Sequence edits in a minibinder directed at a Chromatiaceae esterase

The starting design is a 92-residue helical minibinder that lays its first two helices against a site formed mostly by loops on an esterase from Chromatiaceae. All structures and outcomes described here are computed rather than measured, and real binding may differ.

Target sequence: MAQIIYLHGFASGPKPQSPKVALLRTLGHAVHCLDTQGGYRPEDYQRAAAALHLAHSSPTSSPDPSTGSAPDSPTHSLPDLLVGSSLGGFWARRLGLRLGLPWIGLNPALRPSATLARYGGRLQRFDVDAHFSWRAEDALAYRPLEAETLSGTAPGLILVAEDDDVVDAQETLALAGDCERLVLPRGGHELANTADYADTLARFIERITVAAP

Starting binder sequence: SGLSPAERAYAERLIAQNRAAFRAIQYVWVRSGGASEEDIEENNRIMDRHERAVARLRDPDATDEERREAVRELEEVKADARRLLARLEAAQ

The predicted pose of the binder on its target:
């Protein structure tokens, strides 16, 4: 049984009823859904991640040798795995590499500055009857994060559907770097065809769970 | 508490239909490479009308007439959102 944090995408929120979350629970895992509370800028994801203890304080963690200060908090507060869809996949990969946590991206939007620039004005969330405002400047805030070199070595898996009409699968494959990948001929952006990739997820999660210290 | 159970169920159906239409408009924008300023402004006006009508229906101080007028506004929002969506889909 793995402890999983699930990261939702743009215009979405925590959806415990989603087929992707349901699949992870059916595979025998505990899933906690991150909630950006209707914001989708980098600071909204960073704040939500920090509330779940997914942040390092490297500059403030240099102990004074004379006091014998303890190291950082125990890792038992960290999940075993990050899983994200679309924009949440961008964050699952980024956080996974920075924290040394295994990660899975489901049709991840690895260039959110371009993908999210296509939206504007007042937008309807698809998880609740609520709306938020979005501007091109909000999408551009992702450019520095996209440009950053991520030096971590955490195990990663991406799943892409070749028929995804929101995020270009070939661009995702070019940007993903050196990680395990599953390319499906169908599935659309939502990847509702969970039977087509359930075994791949189960095998990856088993490998990272058995190998965990 | 003046709306009948049937009137409340109808209003909730209109709300759900409008939400679905707004999401469909947003997906057409993604598929078509983005929204024009004019379409964004039109959608903003339609969504503002929707939000105000919903707030009126849920206001404990609203009169029965105000609630029925809000339901009529939700019907007009539905028509306007569907017209915008159809126009955008035809332009794809």

Residues numbered above 100 belong to the target, and all others named here belong to the binder. On the first helix, Gln26 hydrogen bonds to the backbone of target Gln124, Val30 rests against Tyr119 and Val166, and Arg19 forms a salt bridge with Asp129. On the second, Asn44, Met47, Asp48 and Glu51 gather around target Arg122. Each mutant is made from and compared with the best design so far, called the parent.

If we introduce phenylalanine in place of Asn44, predicted binding becomes much looser. The asparagine hydrogen bonds to the backbone of target Arg122, which a phenyl ring cannot do. The mutant cannot be placed reliably on the target, so the missing bond and added bulk are only plausible causes.

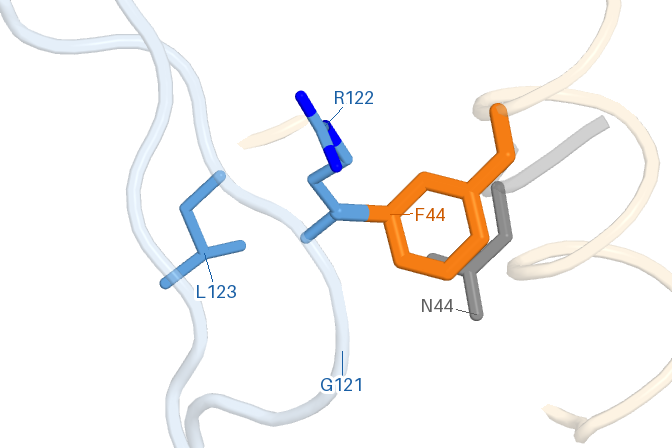
Phenylalanine in place of Asn44 near target Arg122, with the old side chain gray, the new one orange and target residues blue. In every panel, a dashed line is a polar contact in that particular model; the text follows the consensus of the predictions, so the two can differ.

Glutamine in place of both Trp29 and Glu51 weakens predicted binding. The tryptophan lies against target Leu123, whereas Gln29 only grazes Gly120. Gln51 still touches His131 but loses the hydrogen bond to it and the salt bridge with Arg122. Either edit could be responsible.

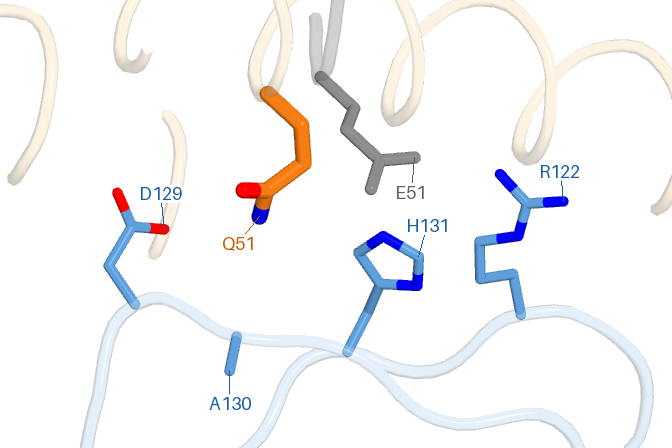
Glutamine in place of Glu51, with target Arg122 and His131.

Grafting on phenylalanine in place of Gln26 and leucine in place of Ala35 greatly loosens the parent's modelled grip. Gln26 fits among target Tyr119, Leu123 and Gln124, while Ala35, in a loop, just brushes Arg118. No dependable complex emerges. Losing the glutamine's bond to the target backbone may matter, but the edits are not separated.

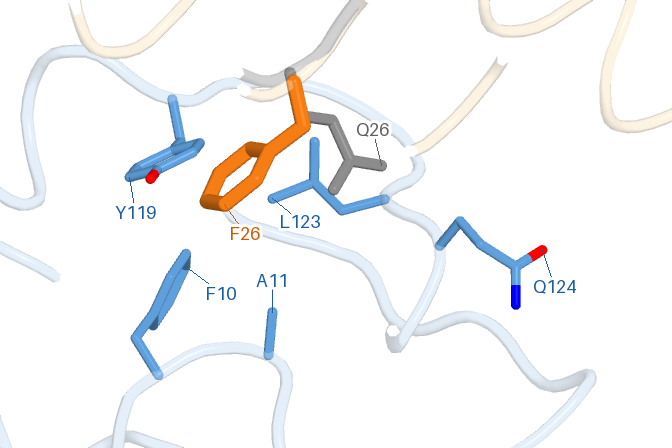
Phenylalanine in place of Gln26, overlaid on the parent's pose beside target Tyr119, Leu123 and Gln124.

Binding with valine in place of Arg19 is predicted to improve, and this mutant becomes the parent. Valine keeps contact with target Gln124 and Asp129 without the salt bridge, and Glu51 loses its hydrogen bond to His131. These losses do not explain the gain, though they suggest that the bridge is dispensable.

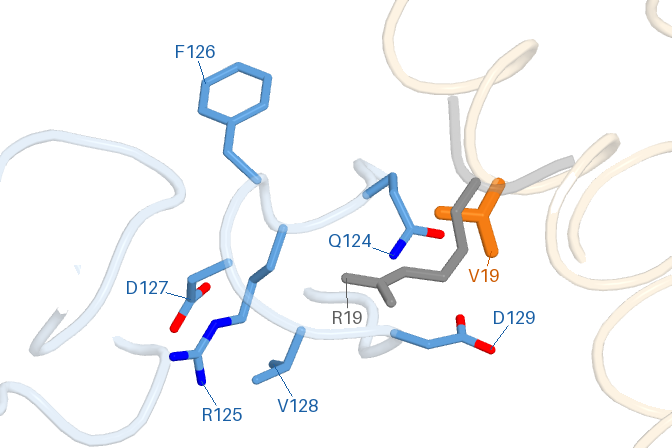
Valine in place of Arg19, with target Gln124 and Asp129.

When aspartate in place of Asn44 and tyrosine in place of Met47 are introduced, computed binding improves, and both are carried forward. Asp44 retains the bond to the backbone of target Arg122 and brings a negative charge near that positive residue. Tyr47 gives up contact with Leu123 but hydrogen bonds to Gln124. Together they apparently outweigh losses on the first helix, including the bond from Arg23 to the backbone of Phe126.

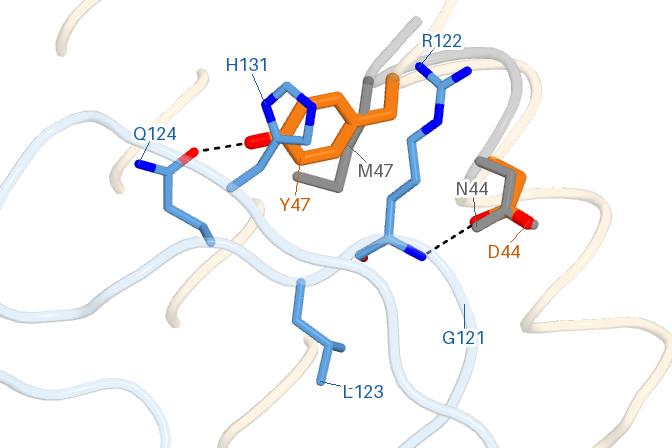
Tyrosine in place of Met47 and aspartate in place of Asn44, with target Arg122, Gln124 and His131.

In terms of predicted binding, methionine in place of Tyr47 with glutamate in place of Arg82 is a large step backward. Methionine loses the hydrogen bond to target Gln124 but regains Leu123, and the lost first-helix contacts return, although Arg23 lets go of the Val128 backbone. Position 82, on the third helix, has no stable target contact in either form. The contacts do not account for so large a drop.

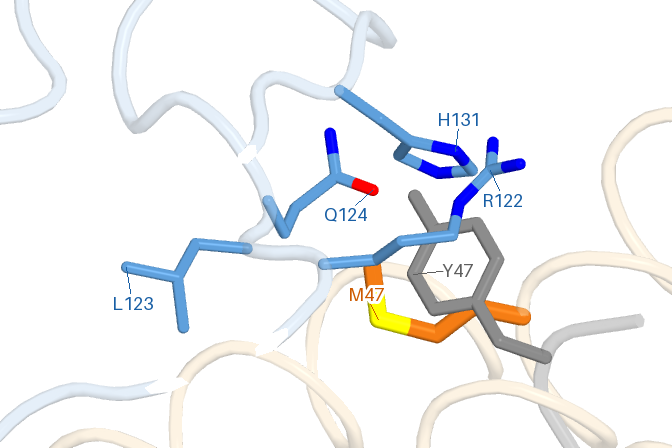
Methionine in place of Tyr47, with target Arg122, Leu123, Gln124 and His131.

If we introduce isoleucine in place of Val30 and methionine in place of Tyr47, much looser binding is expected. Ile30 keeps the valine's contacts and also leans on target Thr115 and Arg118. Met47 again exchanges the Gln124 hydrogen bond for wider packing. More contact evidently need not mean a better fit.

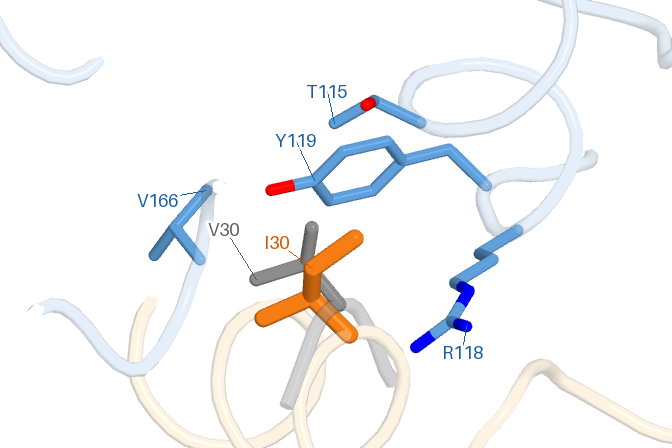
Isoleucine in place of Val30, with target Thr115, Arg118, Tyr119 and Val166.

Glutamate in place of both Val19 and Gly34 sharply weakens modelled binding. In the parent, Val19 touches target Gln124 and Gly34 skims Arg118, but the mutant's placement is uncertain. Glu19 might be repelled by nearby Asp129, or the binder's loop might need the flexibility of glycine.

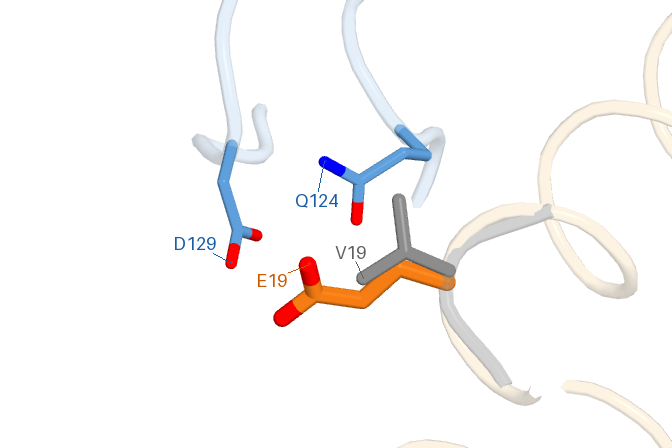
Glutamate in place of Val19, overlaid on the parent's pose beside target Gln124 and Asp129.

Grafting on aspartate in place of both Tyr47 and Glu51 loosens the predicted grip. Each aspartate forms a salt bridge with target Arg122 and a hydrogen bond to His131, but Asp48 loses its own bridge, and the tyrosine's bond to Gln124 disappears. The clustered acids may be competing for one arginine.

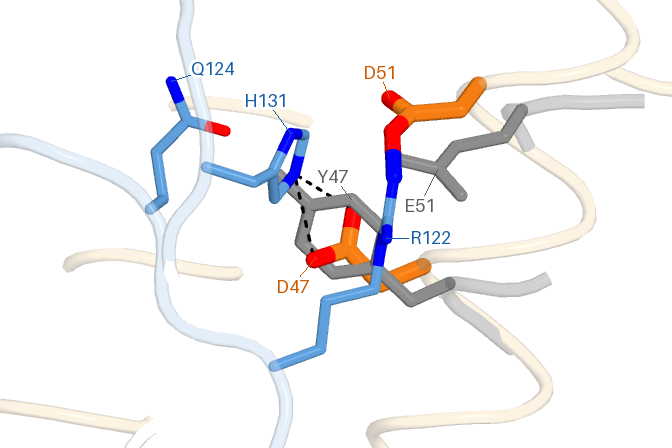
Aspartate in place of Tyr47 and Glu51, with target Arg122, Gln124 and His131.

Binding with alanine in place of Val19 and tyrosine in place of Ile40 is predicted to worsen greatly. Alanine offers target Gln124 less surface than valine, and tyrosine may be too large where Ile40 meets Gly120. Without a trustworthy structure for the mutant, both ideas remain conjecture.

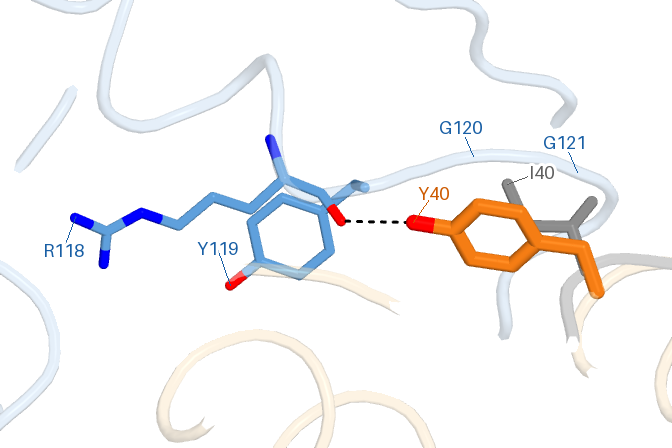
Tyrosine in place of Ile40, with target Tyr119, Gly120 and Gly121.

When glutamate in place of Ala6 is introduced, computed binding is essentially unchanged, and the parent is retained. This position lies early in the first helix, where neither side chain makes lasting contact with the target.

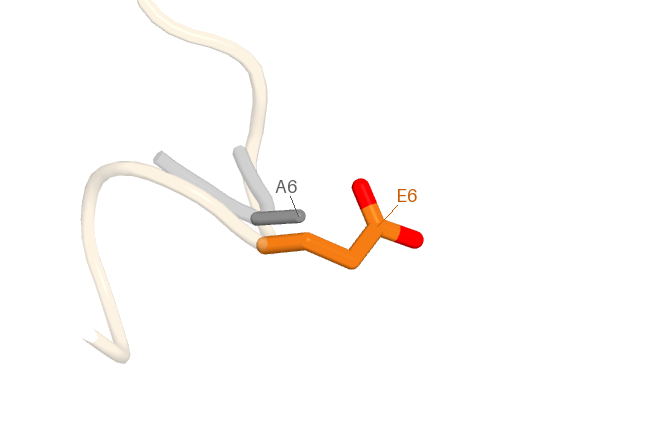
Glutamate in place of Ala6, with no target residue near enough to draw.

In terms of modelled binding, methionine in place of Val30 with leucine in place of Ile40 is a major setback. Val30 sits against target Tyr119 and Val166, and Ile40 against Gly120, while the mutant has no well-defined position. Both replacements remain hydrophobic, which suggests that shape matters at one or both sites.

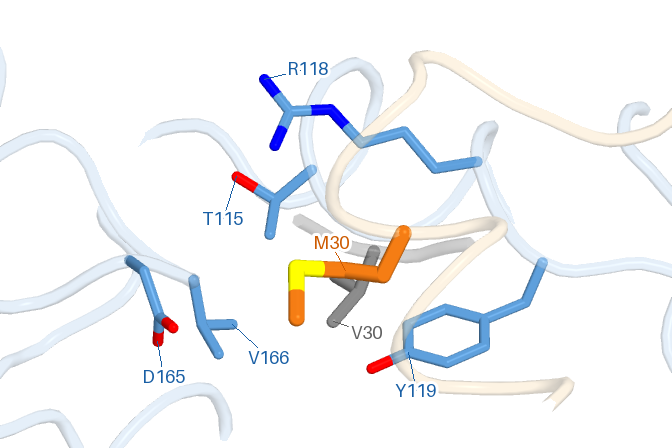
Methionine in place of Val30, with target Arg118, Tyr119 and Val166.

If we introduce asparagine in place of Val19 and glutamine in place of Asp44, the prediction is far looser binding. Asparagine puts an amide where valine meets target Gln124. Glutamine is uncharged and longer than aspartate, and may miss the bond to the Arg122 backbone. The modelled complex is too uncertain to settle either point.

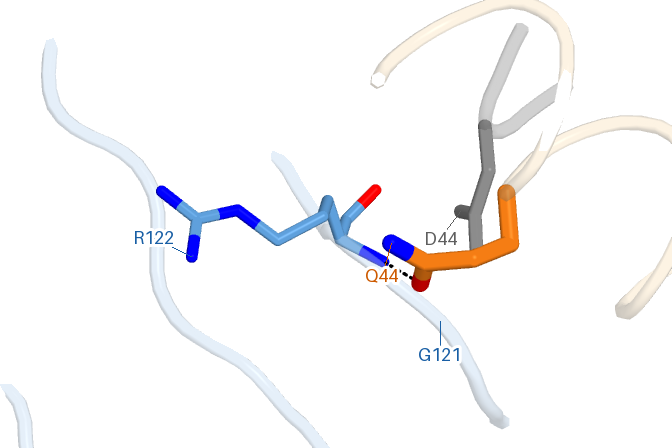
Glutamine in place of Asp44, with target Gly121 and Arg122.

Isoleucine in place of Val30, on its own, weakens predicted binding. It preserves the hydrogen bond from the binder's backbone to target Arg118 and adds packing against Thr115 and Arg118. The site seems to have little room for even one extra carbon, which may partly explain the earlier mutant containing this edit.

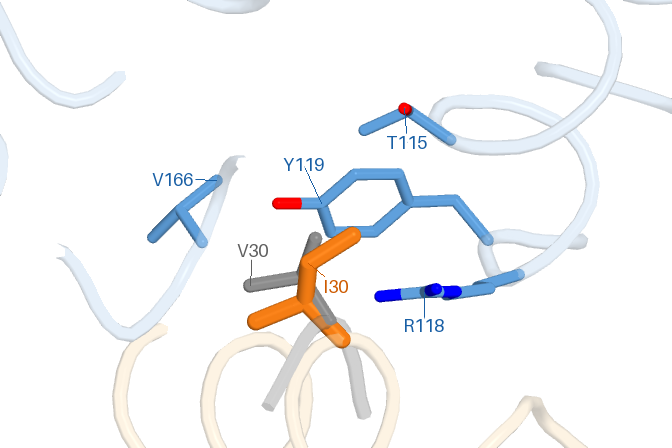
Isoleucine in place of Val30, with target Thr115, Arg118, Tyr119 and Val166.

Grafting on proline in place of Ala35 and methionine in place of Tyr47 improves the computed grip, giving a new parent. Proline trades a backbone hydrogen bond with target Arg118 for contact with Tyr119, and may stiffen the binder's loop. Met47 regains Leu123, Phe22 returns to Gln124, and Arg23 bonds again to the Phe126 backbone. Because restoring methionine fares badly with other partners, proline probably contributes, though it is not tested alone.

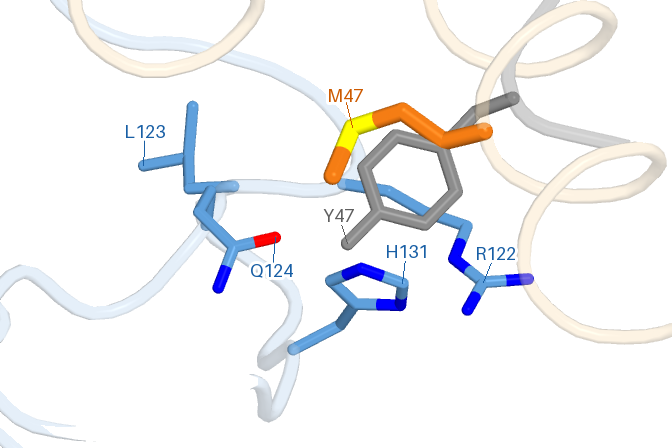
Methionine in place of Tyr47, with target Arg122, Leu123, Gln124 and His131.

Binding with threonine in place of Val19 and tyrosine in place of Glu51 is expected to improve, and both edits are kept. Thr19 touches target Gln124 but no longer Asp129. Tyr51 gives up the salt bridge with Arg122, stays against His131, and hydrogen bonds to Gln124 and Asp129. These new bonds may outweigh the lost contacts, which include the bond from Arg23 to Phe126, but the share of each edit is unknown.

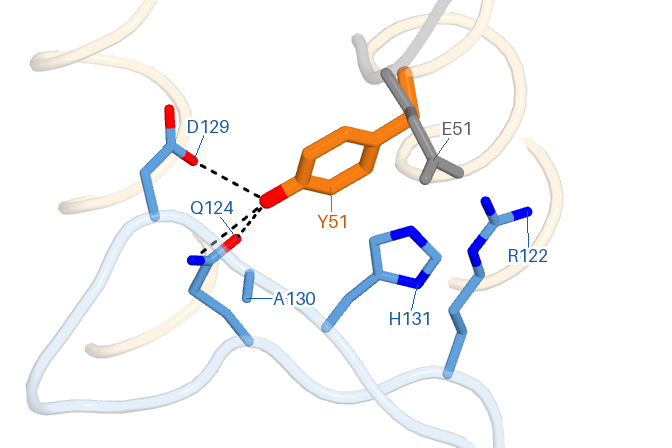
Tyrosine in place of Glu51, with target Arg122, Gln124, Asp129 and His131.

When phenylalanine in place of Val30 and tyrosine in place of Met47 are introduced, predicted binding is greatly weakened. Phe30 reaches target Thr115, and Tyr47 bonds to the Gln124 backbone. However, Gln26 loses contact with Tyr119, Tyr27 with Val166, and Trp29 with Leu123, as though the added bulk were prying the first helix away.

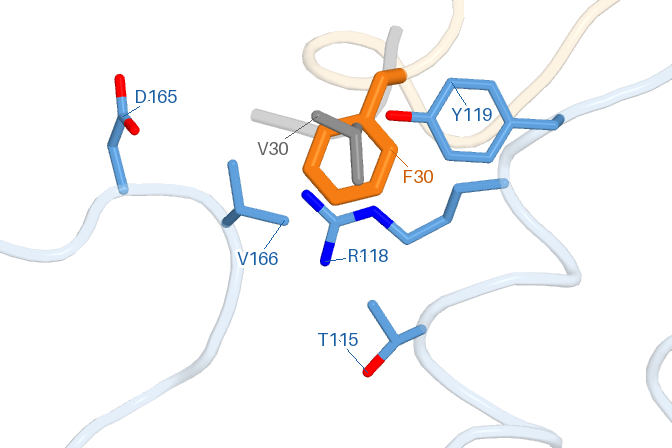
Phenylalanine in place of Val30, with target Thr115, Arg118, Tyr119 and Val166.

The best design overall carries threonine in place of Arg19, proline in place of Ala35, aspartate in place of Asn44 and tyrosine in place of Glu51. It is predicted to bind far better than the starting design, and its interface is modelled with confidence.

Final binder sequence: SGLSPAERAYAERLIAQNTAAFRAIQYVWVRSGGPSEEDIEENDRIMDRHYRAVARLRDPDATDEERREAVRELEEVKADARRLLARLEAAQ

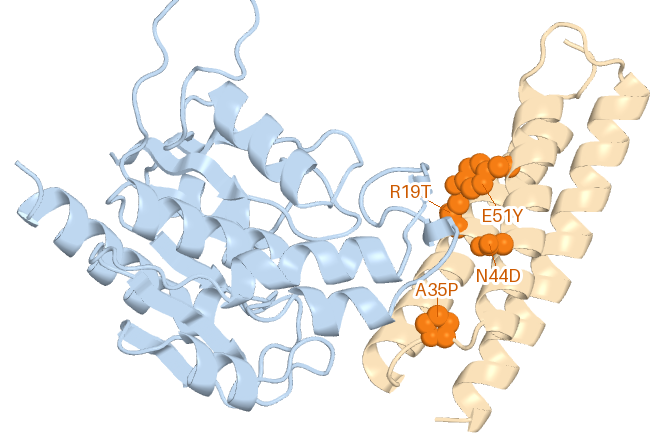
The final complex, with the target pale blue, the binder pale orange and side chains that differ from the start as orange spheres.

The predictions favor a binder that follows the target from Arg118 to His131 and hydrogen bonds to its exposed backbone, here through Arg23, Gln26, Asn43 and Asp44. On the first helix, they favor a small, branched valine or threonine at 19 and valine at 30, with Gln26 and Trp29 retained and Tyr27 and Arg31 engaging target Asp165. Proline at 35 appears to suit the loop beside target Tyr119. On the second helix, they favor isoleucine at 40, aspartates at 44 and 48 near target Arg122, and tyrosine at 51 linking Gln124 and Asp129, while the choice of methionine or tyrosine at 47 depends on the accompanying edits. Many of these preferences rest on paired edits. The clearest things to avoid are a side chain larger than valine at 30 and phenylalanine at 44, and crowding further acids around target Arg122 also appears unhelpful.